Shaping a minibinder against a bacterial YCII-related protein

The target is a bacterial YCII-related domain-containing protein, with this sequence: MAQYLLKMIQPVGIVPSFEELAPVMQKLGALQQELASEGSWVFGGGLHQPDSATMVRPGDGSPLITDGPFAEGAEFVGGVTIIDVADLDAALRWAKRYVDVTGLATEVTPFLAGPPGA

The starting design is a helical minibinder of 73 residues: DERRERNREVIEILLEMLENRENPSIRHFLYYHFDDIEEFLEEAAEDDGELSEDVEEIRRLLQEVRDEMRRNQ

Its first two helices lie against a helical stretch of the target. The binder's Val10, Leu14, Phe29, His33, Asp36, Ile37 and Phe40 gather around the target's Phe18, while its Ile13 and Met17 rest on the target's Ala22. The binder's Glu16 and Ser25 hydrogen-bond to the target's Gln26 and Gln32, respectively.

Every structure and every change in binding described here is computed, and none has been measured. Each candidate adds mutations to the current lead, the best design so far, and is compared with it.

1. What does p.Arg6Glu + p.Phe29Tyr do to the starting design? Result: it is far less likely to bind, by the model. The binder's Phe29 lies against the target's Phe18, Leu21, Ala22 and Met25, while Arg6 has no stable partner. The variant cannot be placed reliably. A hydroxyl may be unwelcome in that greasy pocket, but the charge reversal could also contribute.

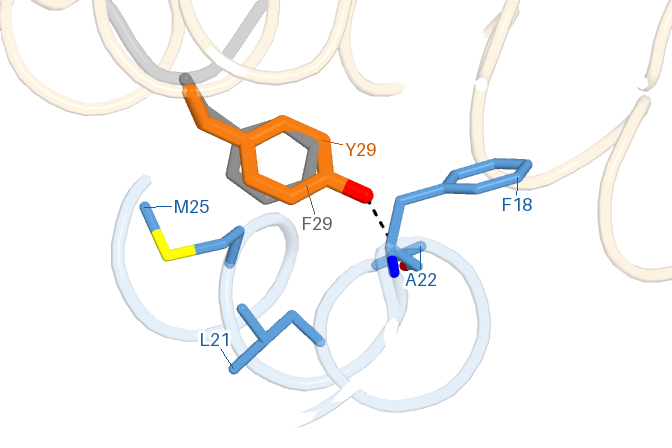
Binder mutation p.Phe29Tyr by target Phe18, Leu21, Ala22 and Met25, with the old side chain gray, the new one orange and target residues blue. Each close-up shows one of several predicted models, with close polar atoms joined by dashes; only those that persist from model to model count as bonds in the text.

2. How does p.Ser25Met + p.Arg70Asp fare? Result: it ranks better and becomes the current lead. Binder position 25 trades its hydrogen bond to the target's Gln32 for packing against the target's Met25, Leu28 and Gln32, and the binder's Asn23 picks up a hydrogen bond to Gln32. Position 70 stays off the interface, so the added nonpolar contact is the likelier explanation.

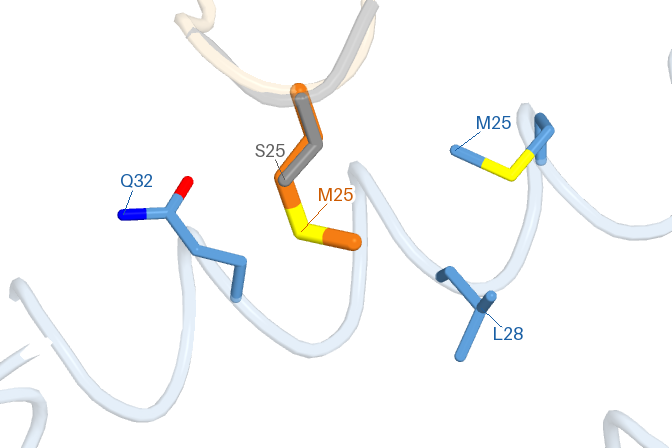
Binder mutation p.Ser25Met with target Met25, Leu28 and Gln32.

3. What follows from p.Phe29Met + p.Phe40Leu? Result: predicted affinity decreases sharply. Both binder rings touch the target's Phe18 in the current lead, and without them no dependable binding arrangement emerges. The replacements are still hydrophobic, which suggests that aromatic shape matters at one or both positions.

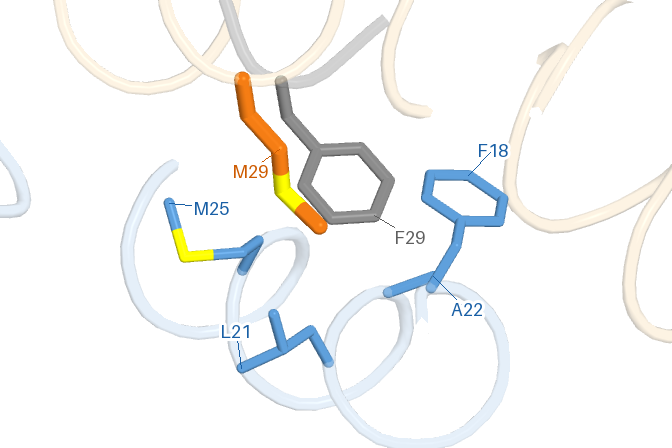
Binder mutation p.Phe29Met with target Phe18, Leu21, Ala22 and Met25.

4. And p.Glu16Pro + p.Phe29Leu? Result: the calculation strongly disfavors it. The model finds no convincing way to dock this candidate. Proline cannot reproduce the hydrogen bond from the binder's Glu16 to the target's Gln26 and tends to disrupt helices, while leucine may underfill the pocket at position 29. Either could be responsible.

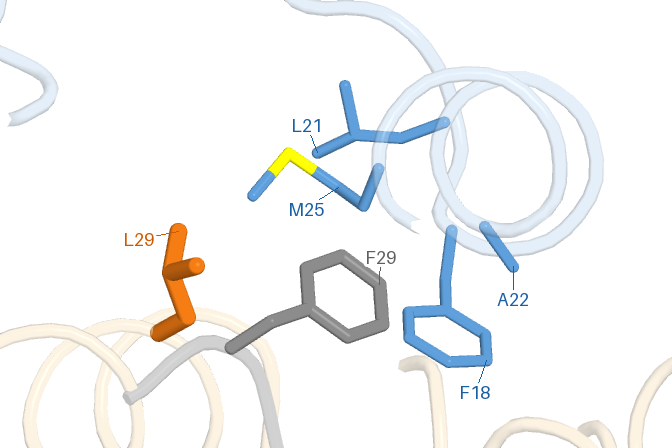
Binder mutation p.Phe29Leu with target Phe18, Leu21, Ala22 and Met25.

5. What is the effect of p.Leu14Ile + p.Ile37Val? Result: it ranks worse. Both new side chains still reach the target's Phe18, but the binder's Val10 loses that ring, and the binder's Met25 parts from the target's Met25. Small changes in branching and size seem enough to loosen neighboring contacts.

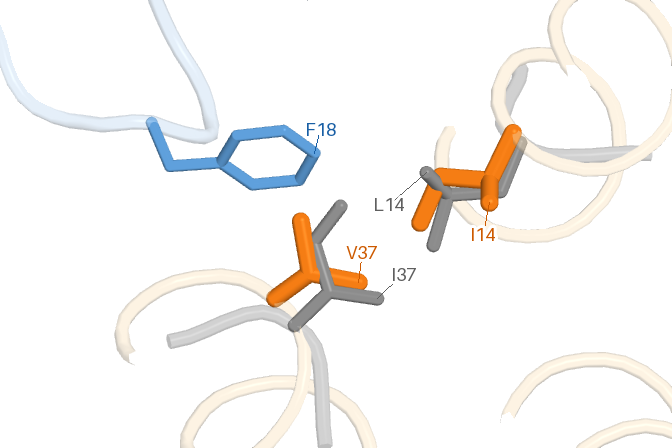
Binder mutations p.Leu14Ile + p.Ile37Val with target Phe18.

6. How does the model treat p.Leu14Tyr + p.Met25Arg? Result: binding is predicted to weaken greatly. In the current lead, Leu14 touches the target's Phe18, and position 25 covers a largely nonpolar patch including the target's Leu28. The variant's placement is uncertain, so crowding by tyrosine and a poorly accommodated arginine charge are only possible explanations.

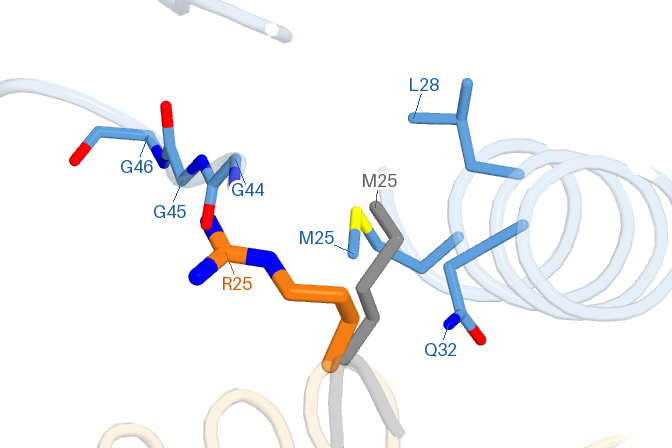
Binder mutation p.Met25Arg, laid onto the earlier design's pose, with target Met25, Leu28, Gln32 and Gly44 to Gly46.

7. What comes of p.Val10Leu + p.Glu16Asp? Result: predicted affinity increases, and this becomes the current lead. The binder's Leu10 meets the target's Phe18 and Glu19 as valine did, and the shorter Asp16 keeps the hydrogen bond to the target's Gln26. Some contacts even disappear, including binder Leu14 with target Phe18 and binder Met25 with target Gln32. The contacts do not explain the gain, though leucine generally suits a helix better than valine.

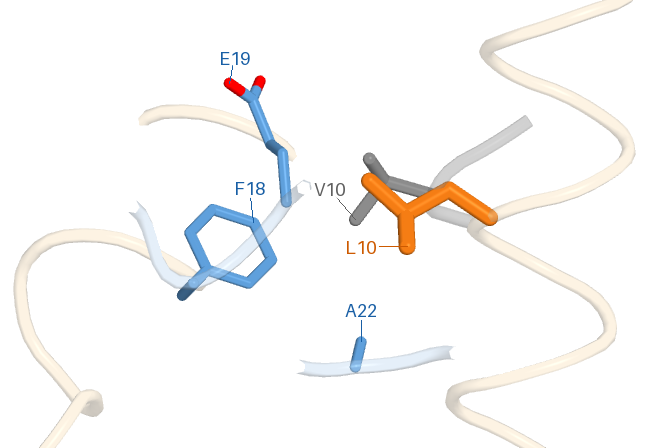
Binder mutation p.Val10Leu with target Phe18, Glu19 and Ala22.

8. Where does p.Met17Leu + p.His33Tyr land? Result: the calculation favors it, and it takes over as the current lead. The binder's Leu17 extends methionine's contact with the target's Ala22 to the target's Met25 and Gln26. Where histidine touched only Phe18, the binder's Tyr33 lies against the target's Ser17, Phe18 and Leu21 and hydrogen-bonds to the backbone of Pro16. The binder's Leu14 also returns to Phe18. Both mutations plausibly help by covering more surface.

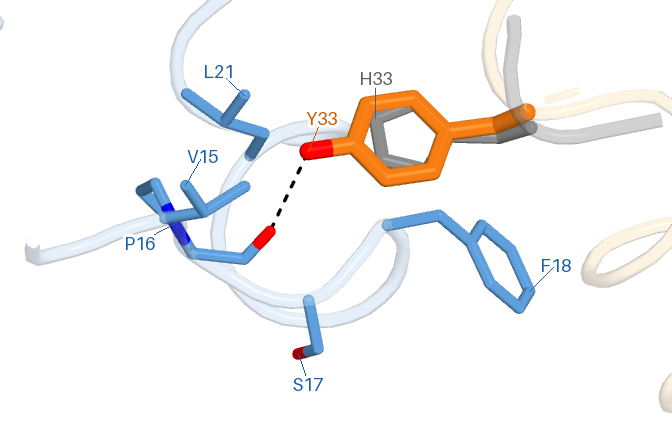
Binder mutation p.His33Tyr with target Val15, Pro16, Ser17, Phe18 and Leu21.

9. What about p.Asn23Thr + p.Ile26Val? Result: it is less likely to bind, by the model. In the binder's loop, Thr23 only grazes the target's Gln32, to which asparagine hydrogen-bonded. Position 26 merely brushes the target's Met25 before and after, so the missing bond is the more evident cost.

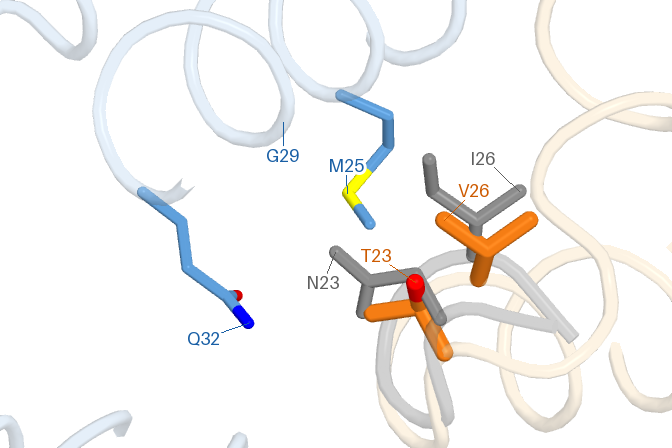
Binder mutations p.Asn23Thr + p.Ile26Val with target Met25, Gly29 and Gln32.

10. How does p.Arg6Lys + p.Leu17Val compare? Result: it ranks below the current lead. The binder's Val17 no longer reaches the target's Ala22, and Lys6 gives up a faint contact with the target's Glu19. The binder's Leu14 and Met25 lose the target's Phe18 and Leu28, respectively. New contacts, including binder Asn20 with target Gly29 and Gln33, apparently do not compensate.

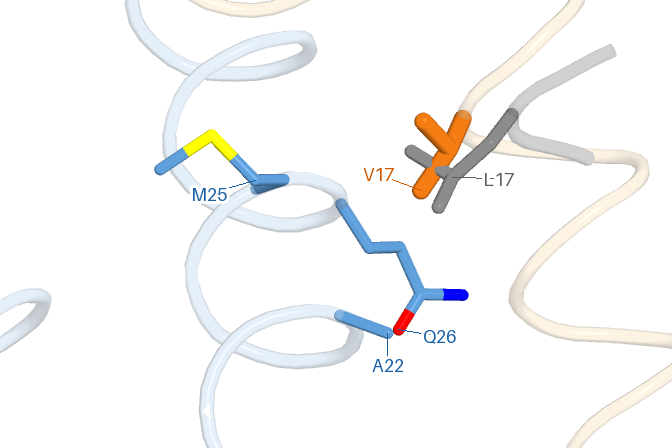
Binder mutation p.Leu17Val with target Ala22, Met25 and Gln26.

11. What happens with p.Phe29Ile + p.Phe40Tyr? Result: predicted affinity falls steeply. The binder's Ile29 keeps the target's Leu21 and Met25 but misses Phe18 and Ala22, and Tyr40 leaves Phe18 to skim the target's Glu19. The binder's Leu10 also loses Phe18, and its Met25 loses Leu28. Stripping so much cover from the target's ring probably explains the drop.

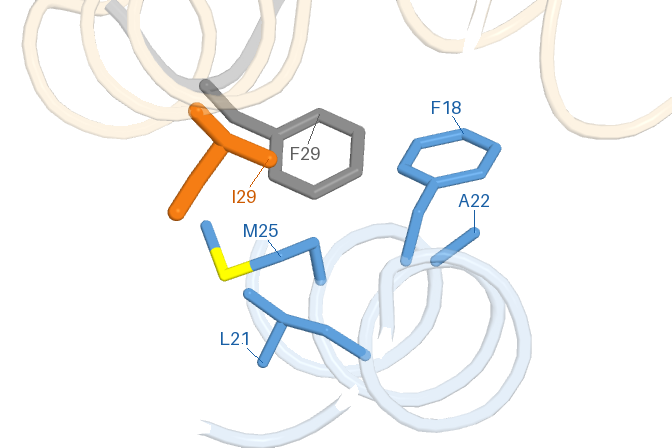
Binder mutation p.Phe29Ile with target Phe18, Leu21, Ala22 and Met25.

12. What does the calculation make of p.Leu14Asn + p.Tyr33Met? Result: it is disfavored. The binder's Met33 retains only the target's Phe18, surrendering tyrosine's backbone hydrogen bond and wider packing. Polar Asn14 scarcely reaches Phe18, and the binder's Leu10 slips off it. Both mutations thin the interface, so they may share the cost.

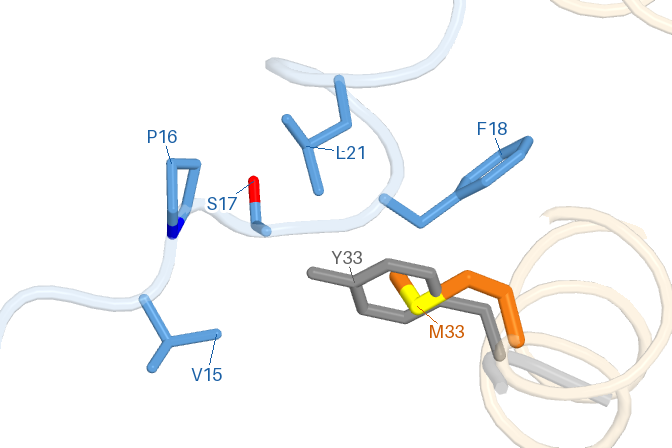
Binder mutation p.Tyr33Met with target Val15, Pro16, Ser17, Phe18 and Leu21.

13. Does p.Asp16Thr + p.Asn23Ser change things? Result: it is predicted to weaken binding. The binder's Thr16 touches the target's Gln26 without hydrogen-bonding, Ser23 loses the target's Gln32, and Leu10 loses Phe18. Short hydroxyl side chains seem poorly placed to engage these glutamines.

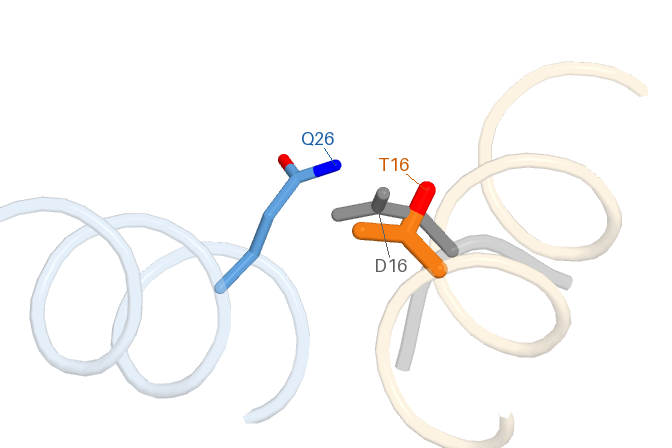
Binder mutation p.Asp16Thr with target Gln26.

14. How does p.Ile13Glu + p.Asn23Ser rank? Result: far worse. The binder's Ile13 spans the target's Ala22, Pro23 and Gln26, whereas glutamate keeps only Pro23. Ser23 again forfeits the bond to the target's Gln32. Candidate 13 shares that serine and suffers less, hinting that a charge against this mostly nonpolar surface is costly.

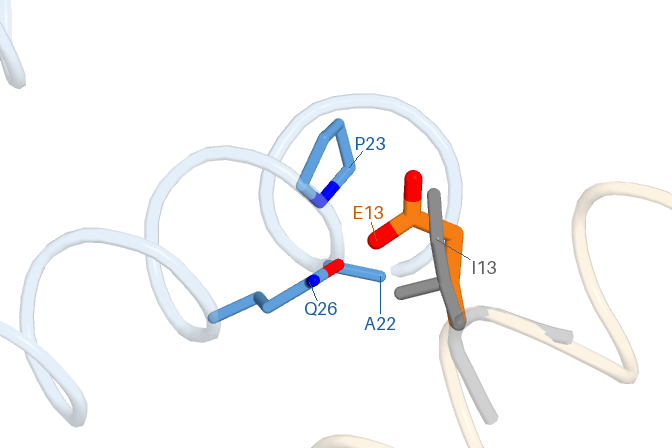
Binder mutation p.Ile13Glu with target Ala22, Pro23 and Gln26.

15. What does p.Arg6Glu + p.Leu17Gln bring? Result: the candidate is much less likely to bind, by the model. The binder's Gln17 hydrogen-bonds to the backbone of the target's Ala22 but loses leucine's packing, and Asp16 loses its bond to the target's Gln26. One new bond seems a poor exchange, although Glu6, which has no lasting contact, might also be repelled by the target's Glu19.

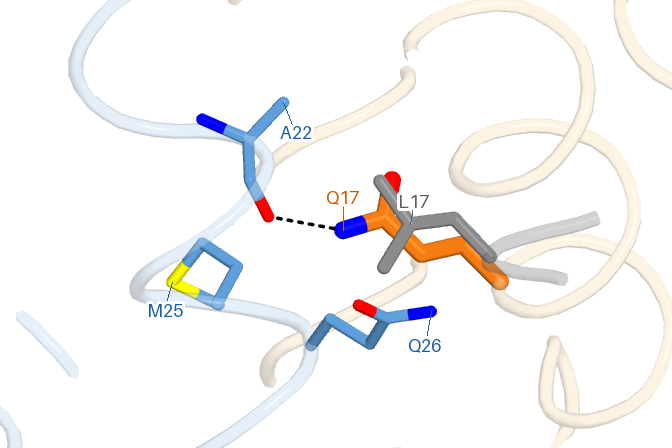
Binder mutation p.Leu17Gln with target Ala22, Met25 and Gln26.

16. And what of p.Glu12Ala + p.Tyr32Thr? Result: predicted affinity is about unchanged, and the current lead stays. Binder position 12 has no regular partner either way, and threonine at 32 gives up only a glancing contact with the target's Val15. Both positions appear peripheral.

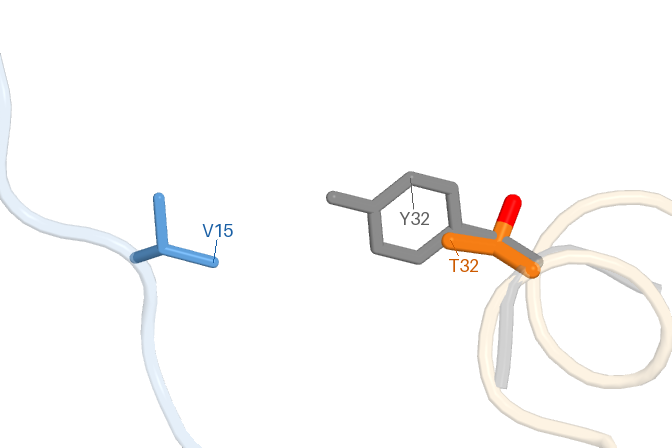
Binder mutation p.Tyr32Thr with target Val15.

The best design overall is candidate 8, which also carries the mutations of candidates 2 and 7: DERRERNRELIEILLDLLENRENPMIRHFLYYYFDDIEEFLEEAAEDDGELSEDVEEIRRLLQEVRDEMDRNQ

With p.Val10Leu + p.Glu16Asp + p.Met17Leu + p.Ser25Met + p.His33Tyr + p.Arg70Asp, it ranks far better than the start, and its interface is predicted with confidence.

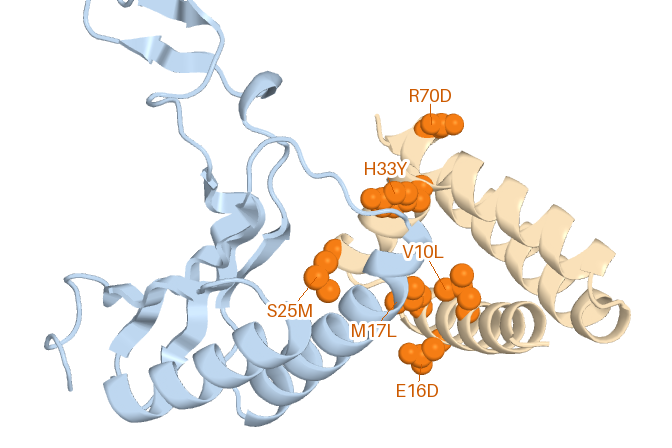
The final complex, with the target pale blue, the binder pale orange and side chains that differ from the start as orange spheres.

What does this target want? Mutations were tested in pairs, so single-position preferences are inferred. The predictions favor a close hydrophobic shell around the target's Phe18, built from the binder's Leu10, Leu14, Phe29, Tyr33, Ile37 and Phe40, with Tyr33 also bonding to the target's backbone. Every candidate that replaces Phe29 ranks far worse.

Further along the target's helix, the predictions favor nonpolar Ile13 and Leu17 on the binder over the target's Ala22, and binder Met25 against the target's Met25 and Leu28. At the edge, they favor binder Asp16 and Asn23 as hydrogen-bond partners for the target's Gln26 and Gln32. They argue against charged or polar side chains at binder positions 13, 14, 17 and 25, smaller ones in the hydrophobic shell, and serine or threonine in place of those edge partners.